# A nanobody against a GGDEF domain-containing protein

A histidine stood partway along one helix of the target, a GGDEF domain-containing protein, with a phenylalanine and a leucine of the starting nanobody resting against it. All structures described here were computer models of the two proteins together, and all binding outcomes were predicted from them rather than measured.

Target sequence: MSQQPVRISRQHWQALLAELEDARRQRHLVTYRALIERLKLPSPAMQILTAALEHLAALDAHADRPLRSALVISQGASRLPRPGFFECASRLGRFIGASDGFAAASWHAGEVARVFEFEYPEVP

Starting nanobody: QVQLVESGGGMVQPGGSLRLSCAASGFTFSDHPMSWVRRAPGKGPEWVSTILWSDRSTYYADSVKGRFTISRDNAKNTLYLQMNSLKPEDTALYYCARGFPFLIIEGEEYYWGQGTQVTVSS

In silico complex, binder last:
Amino acid sequence: MSQQPVRISRQHWQALLAELEDARRQRHLVTYRALIERLKLPSPAMQILTAALEHLAALDAHADRPLRSALVISQGASRLPRPGFFECASRLGRFIGASDGFAAASWHAGEVARVFEFEYPEVP
Amino acid sequence: QVQLVESGGGMVQPGGSLRLSCAASGFTFSDHPMSWVRRAPGKGPEWVSTILWSDRSTYYADSVKGRFTISRDNAKNTLYLQMNSLKPEDTALYYCARGFPFLIIEGEEYYWGQGTQVTVSS
Repeated sequence: MSQQPVRISRQHWQALLAELEDARRQRHLVTYRALIERLKLPSPAMQILTAALEHLAALDAHADRPLRSALVISQGASRLPRPGFFECASRLGRFIGASDGFAAASWHAGEVARVFEFEYPEVP
Repeated sequence: QVQLVESGGGMVQPGGSLRLSCAASGFTFSDHPMSWVRRAPGKGPEWVSTILWSDRSTYYADSVKGRFTISRDNAKNTLYLQMNSLKPEDTALYYCARGFPFLIIEGEEYYWGQGTQVTVSS
């Protein structure tokens, strides 16, 4: 979490939402790297992306929806989100446990399944 | 119209405590995340803390973690900042802000109040 605000353009924000909706409909996961490259996010791209994904998780949690940000994973063999995602989910009351063990993997699989089955509203 | 009015600032010795308040009007307070931002003399704005829609989802700058506590009372349309173990480097004008100042989406509204002065000196 950055100590200073980062900015995202409206166009990049809308493109992120569209990428996640495409992934949801196709029942695919997407990596942080793939999103940065496809969206052409400017520097500091990872900070912008992670802040946007936390923002989206907060919006989904507030609306009592599954966390769309769960669809974004690291490139490693684990195919899990970065630990910061699980910390964010814990702050939102949606996850309890260590961010790097069986609990995180089990909860994440369940959350992904819920995201695939949920119908999200269009963002104006 | 959106109004945010900060109060509770003052002069305090190092190690002291203050509680800031922010009275909100002109919008549905409970629908918005709220933040504290500060501006030290000769410096640009520095994010301090954010609270989402409830007390359970709070964020703090590293410089204030463990010393400051953000809270809100949605029934009273009031945001609070409890500041403990104050240091001279906490001296600043403290602003209440509506929105997500740690992520700014182009075109979204970002409102602040007039600020309340906190001075920490021996």

Residues were numbered sequentially along each chain, not by an antibody scheme. The histidine was target H55, and its partners were binder F100 and L103 in CDR3. In the same loop, F102, I104 and E106 formed backbone hydrogen bonds with the target strand at V6 and I8. In CDR2, binder W53 lay against target A58 and H62, while binder S57 and Y59 met target R91.

## The CDR2 edge

The binder swap R56->Q was expected to weaken binding. The arginine had only grazed target R91, and the glutamine made no lasting contact. So faint a contact did not readily explain the loss, although the longer, charged side chain may have suited the loop better. The starting design remained the running best.

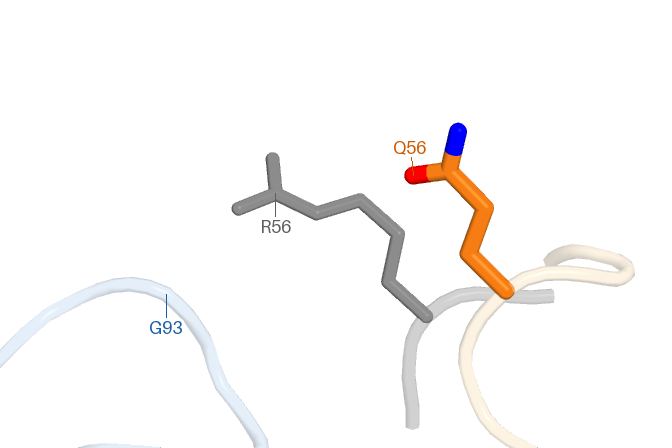
Binder swap R56->Q near target G93, with the old side chain in gray, the new one in orange and the target in blue. The close-ups each come from a single predicted structure, whose polar contacts are dashed; the discussion ignores those that don't recur across predictions.

The mutant carrying S57->W and Y59->E seemed, in the model, to bind less strongly than the running best. Binder S57 had hydrogen-bonded to the backbone of target R91, whereas tryptophan merely leaned on that residue. Binder Y59 had covered target M1 and R91, but glutamate scarcely reached R91. A new hydrogen bond from binder D31 to target H62 evidently did not compensate. Either swap could have been responsible, and neither was kept.

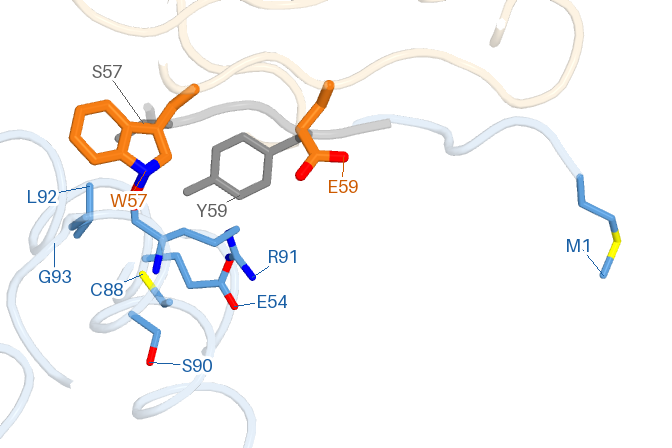
Swaps S57->W and Y59->E among target residues including M1, E54, S90 and R91.

## CDR3 and the target histidines

After P101->F, the predicted affinity was higher. Phenylalanine, like proline, only brushed target P5, but nearby binder L103 gained a contact with target V6. Because proline restricts the backbone, its removal may have let CDR3 settle more closely against the strand. This mutant became the running best.

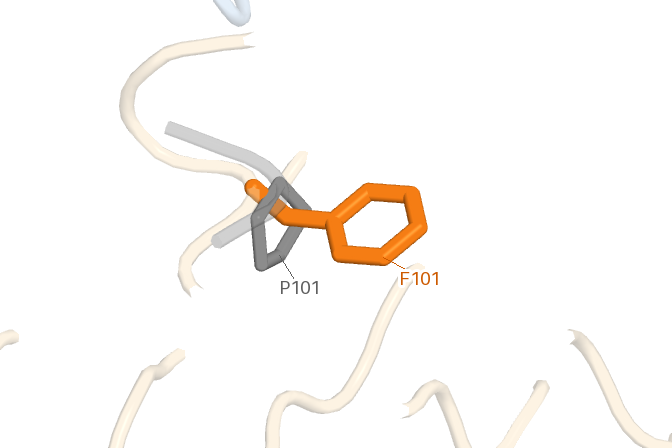
Swap P101->F, with no target residue close enough to be drawn.

For the mutant with W53->N and F100->N, the computed strength of binding grew greatly. Binder N53 still lay against target H62 but gave up A58. Binder F100 had spread over target H55, A58 and L59, whereas N100 made a hydrogen bond to H55.

Their neighbors also changed partners. Binder L52 reached target A58, binder D31 hydrogen-bonded to target H62, and binder S54 replaced S57 in bonding to the backbone of target R91. Binder Y59 and I105 lost contact with target R91 and H55, respectively. Small amides may have suited the polar histidines while making room for other residues, though the two swaps' contributions could not be separated. Both joined F101 in the running best.

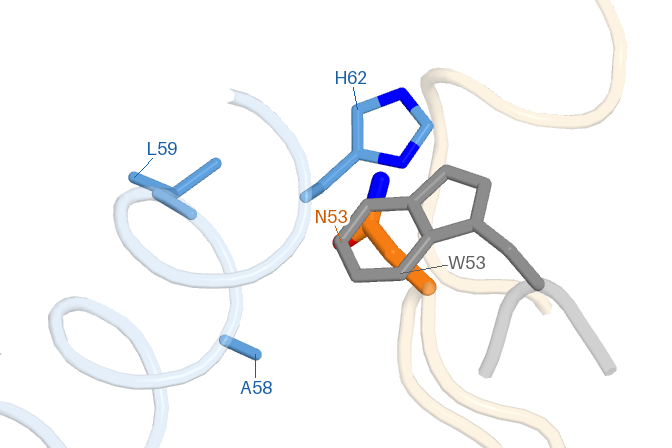
Swap W53->N beside target A58, L59 and H62.

## The paired strand

I104->Y was expected to leave binding about as it was. Tyrosine preserved the backbone hydrogen bonds to target V6 and I8, as well as the contact with R7. Binder S54 lost its bond to target R91 and binder L103 left target V6, apparently at little net cost. The larger ring offered no clear advantage, and I104 stayed.

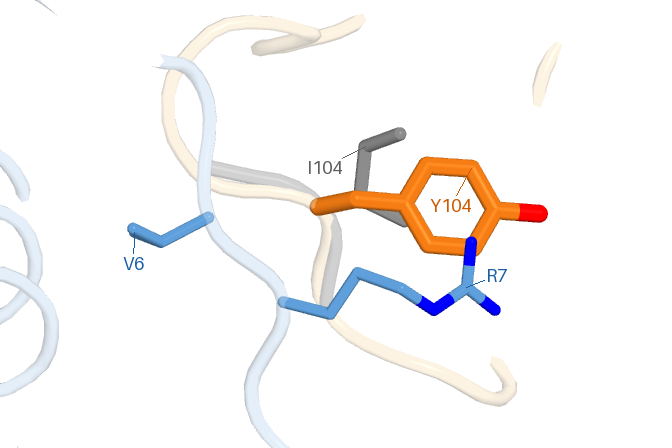
Swap I104->Y beside target V6 and R7.

The mutant combining R56->L and E106->W appeared, by prediction, to bind far less strongly than the running best. By this stage, binder R56 hydrogen-bonded to the backbone of target S90 and lay along R91. Binder E106 formed a salt bridge with target R7, paired with the backbone of I8 and touched S9. The mutant could not be placed reliably on the target, so its contacts were unknown. Losing two charged side chains with polar partners was a plausible cause, and both swaps were dropped.

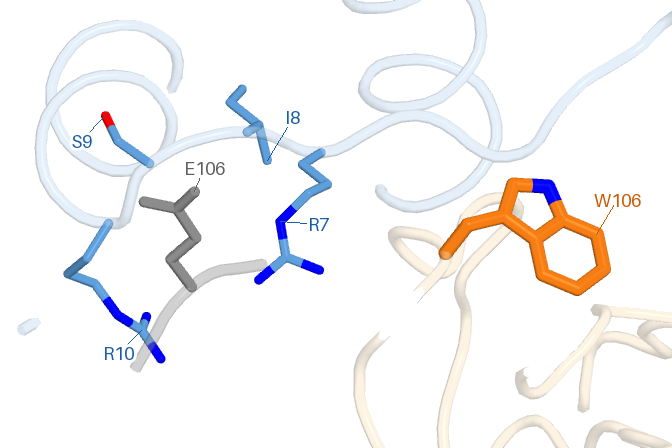
Swap E106->W, with the mutant laid onto the earlier design's pose, near target R7, I8, S9 and R10.

After F102->W and E106->M, the modelled affinity was lower. Binder F102 had nestled among target Q3, Q4, P5 and A51. Tryptophan left Q4 and P5, reached target E54 and added a hydrogen bond to the backbone of Q3. Methionine lay along target R7, I8 and S9 but could not form the salt bridge. Since both positions kept their backbone pairing, the cost probably came from the missing charge, the altered ring fit or both. Neither swap was retained.

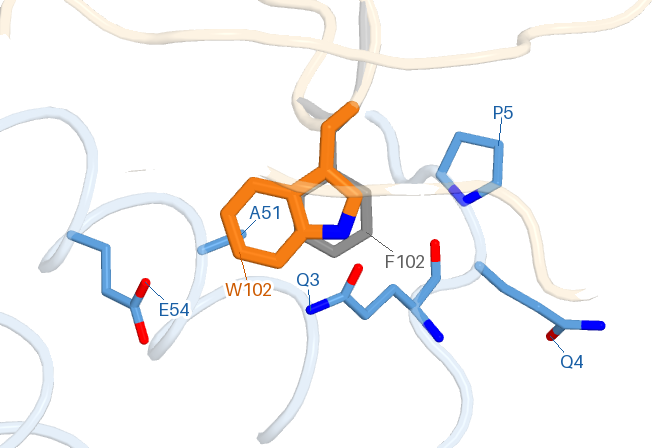
Swap F102->W among target Q3, Q4, P5, A51 and E54.

## CDR2 against the helices

For the S54->M mutant, the predicted strength of binding persisted. Serine's hydrogen bond to the backbone of target R91 gave way to methionine contacts with target A61, H62 and L92, and binder R56 lost its bond to target S90. The new packing may have offset whatever those bonds had contributed. The running best kept its serine.

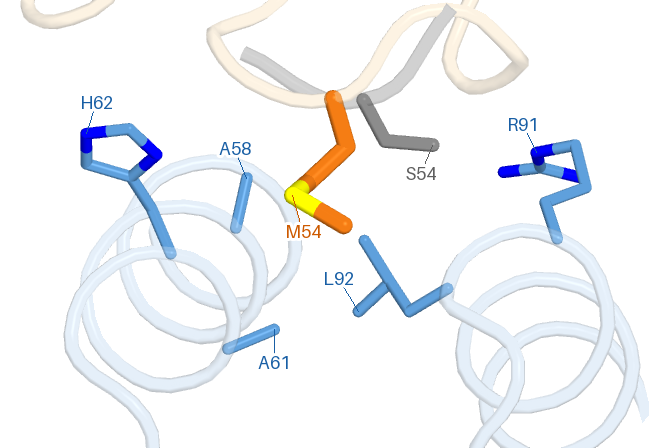
Swap S54->M near target A58, A61, H62, R91 and L92.

L52->V was expected to weaken binding severely. Valine still touched target A58, as leucine had. Binder S54 lost its bond to target R91, while binder E106 gained a backbone bond with target R10. These changes did not explain so large a drop, because other mutants had shed the S54 bond harmlessly. The shorter valine, which branches close to the backbone, may have fitted the helix less snugly. L52 stayed.

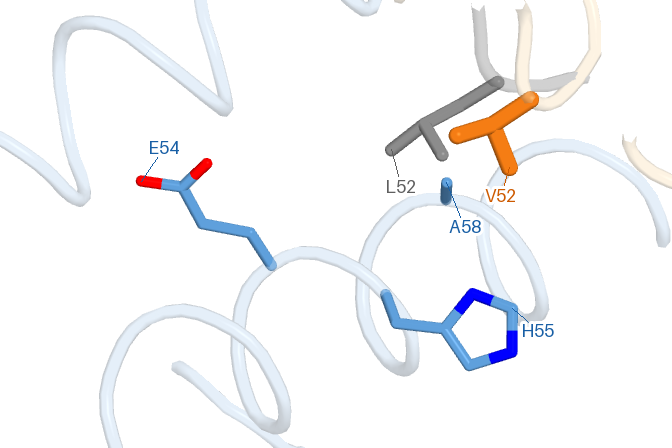
Swap L52->V facing target E54, H55 and A58.

The mutant with S54->G and R56->K seemed, as computed, to bind about as strongly as the running best. Glycine had no stable target contact, and lysine lay against target R91 without arginine's bond to S90. The hydrogen bonds from both binder positions therefore looked dispensable, at least with a long, positive side chain still at 56. The swaps were not carried forward.

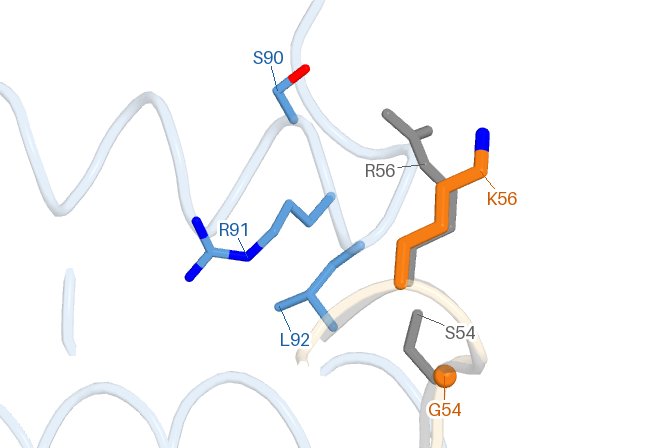
Swaps S54->G and R56->K beside target S90, R91 and L92.

## Side chains along the strand and helix

After I104->N, the predicted affinity was lower. Asparagine retained the backbone bonds to target V6 and I8 and the contact with R7. Binder L103 lost target V6, but that had also happened with tyrosine at 104, so the contacts alone gave no explanation. Asparagine is less inclined than isoleucine or tyrosine to form a strand, which may have destabilized the pairing. The swap was discarded.

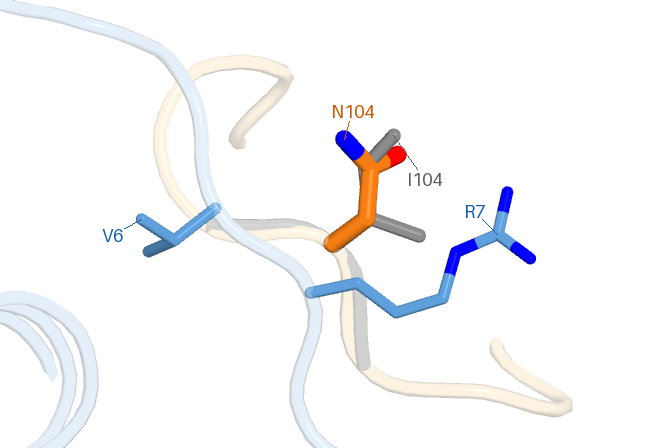
Swap I104->N beside target V6 and R7.

For the Y59->I mutant, the modelled strength of binding shrank sharply. In the running best, the tyrosine both rested on target E54 and hydrogen-bonded to it, whereas isoleucine hardly reached it. The acidic partner probably favored tyrosine's combination of a long, flat surface and a hydroxyl donor. Y59 was retained.

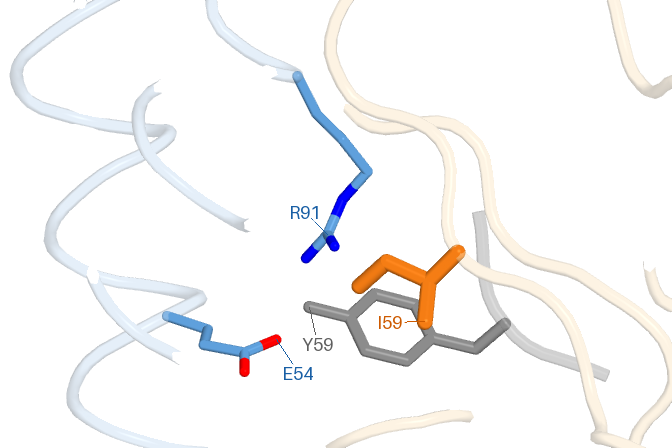
Swap Y59->I near target E54 and R91.

Together, F101->L and I104->T were expected to leave binding essentially unchanged. Leucine skimmed target P5 just as phenylalanine had, consistent with the idea that the earlier gain at binder position 101 came from removing proline. Threonine lost the contact with target R7 but held the backbone bonds to V6 and I8. Although polar like asparagine, threonine favors strands, which could explain why it was tolerated. The running best did not change.

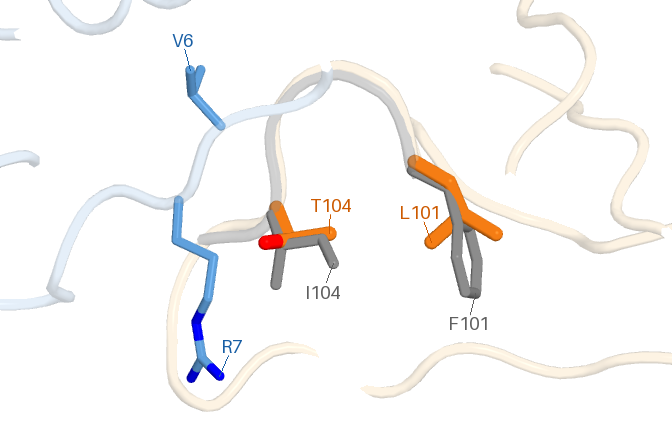
Swaps F101->L and I104->T, shown with target V6 and R7.

The mutant bearing P33->S and S54->R appeared in the model to bind much less strongly than the running best. Binder P33, in CDR1, had lightly touched target H55, and serine found no steady partner. Arginine at 54 lay against target H62 instead of bonding to R91, and binder R56 lost its bond to target S90. Methionine at 54 had tolerated the same losses, so likelier causes were a positive charge near target R91 or a CDR1 loosened without its proline. The two could not be told apart, and both swaps were dropped.

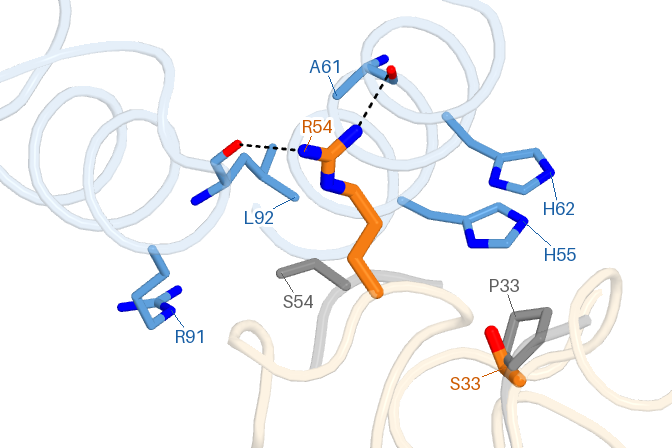
Swaps P33->S and S54->R near target H55, A61, H62, R91 and L92.

After N100->T, the computed affinity was far lower. Threonine kept a hydrogen bond to target H55 and also pressed against it, but the nanobody shifted on the target. Binder D31 and S54 lost their hydrogen bonds, and framework W47 left target P5. New contacts from binder N53, Y59 and L103 to the target's H62 backbone, R91 and W13, respectively, did not make up the difference. Threonine's shorter, branched side chain may have reached H55 only by displacing the rest of the interface. N100 stayed.

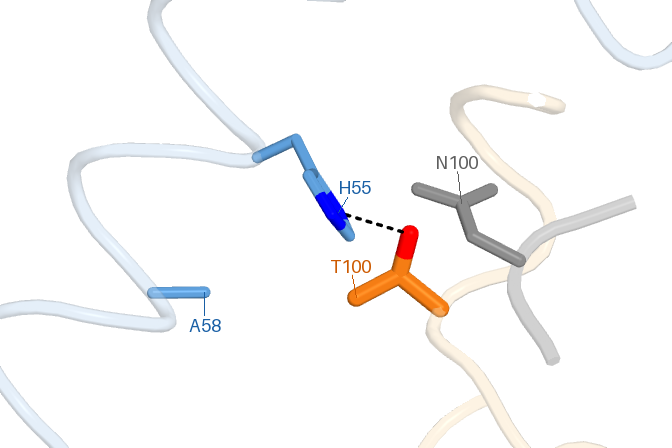
Swap N100->T beside target H55 and A58.

## The whole interface

The best design overall carried W53->N, F100->N and P101->F. It was predicted to bind far better than the starting nanobody, and its interface was modelled with confidence.

Final nanobody: QVQLVESGGGMVQPGGSLRLSCAASGFTFSDHPMSWVRRAPGKGPEWVSTILNSDRSTYYADSVKGRFTISRDNAKNTLYLQMNSLKPEDTALYYCARGNFFLIIEGEEYYWGQGTQVTVSS

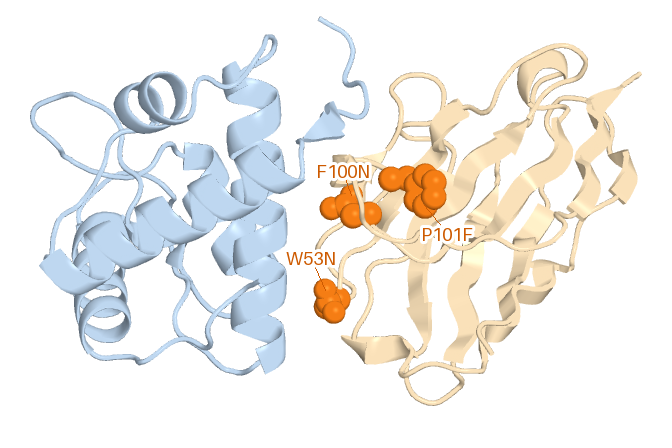
The final complex, with the target in pale blue, the binder in pale orange and the side chains from W53->N, F100->N and P101->F as orange spheres.

The predictions favored a binder whose CDR3 residues 102 to 106 paired with the target strand, with hydrophobic L103 and I105 covering target I8 and nearby helical residues. Along that stretch they favored a strand-forming residue at 104, and phenylalanine at 102 together with a glutamate at 106 opposite target R7. Against the helices they favored the pair of asparagines at binder 53 and 100 facing target H62 and H55, leucine at 52 on target A58, and tyrosine at 59 on target E54. A long, positive side chain suited binder position 56, while 54 accepted serine, methionine or glycine and 101 accepted phenylalanine or leucine.

The predictions disfavored short, branched replacements at binder positions 52, 59 and 100, proline at 101, asparagine at 104 and glutamine at 56. On the weaker evidence of paired swaps, they also argued against large aromatics at 53 and 100, tryptophan at 57 with glutamate at 59, hydrophobic residues at 106, and serine at 33 with arginine at 54.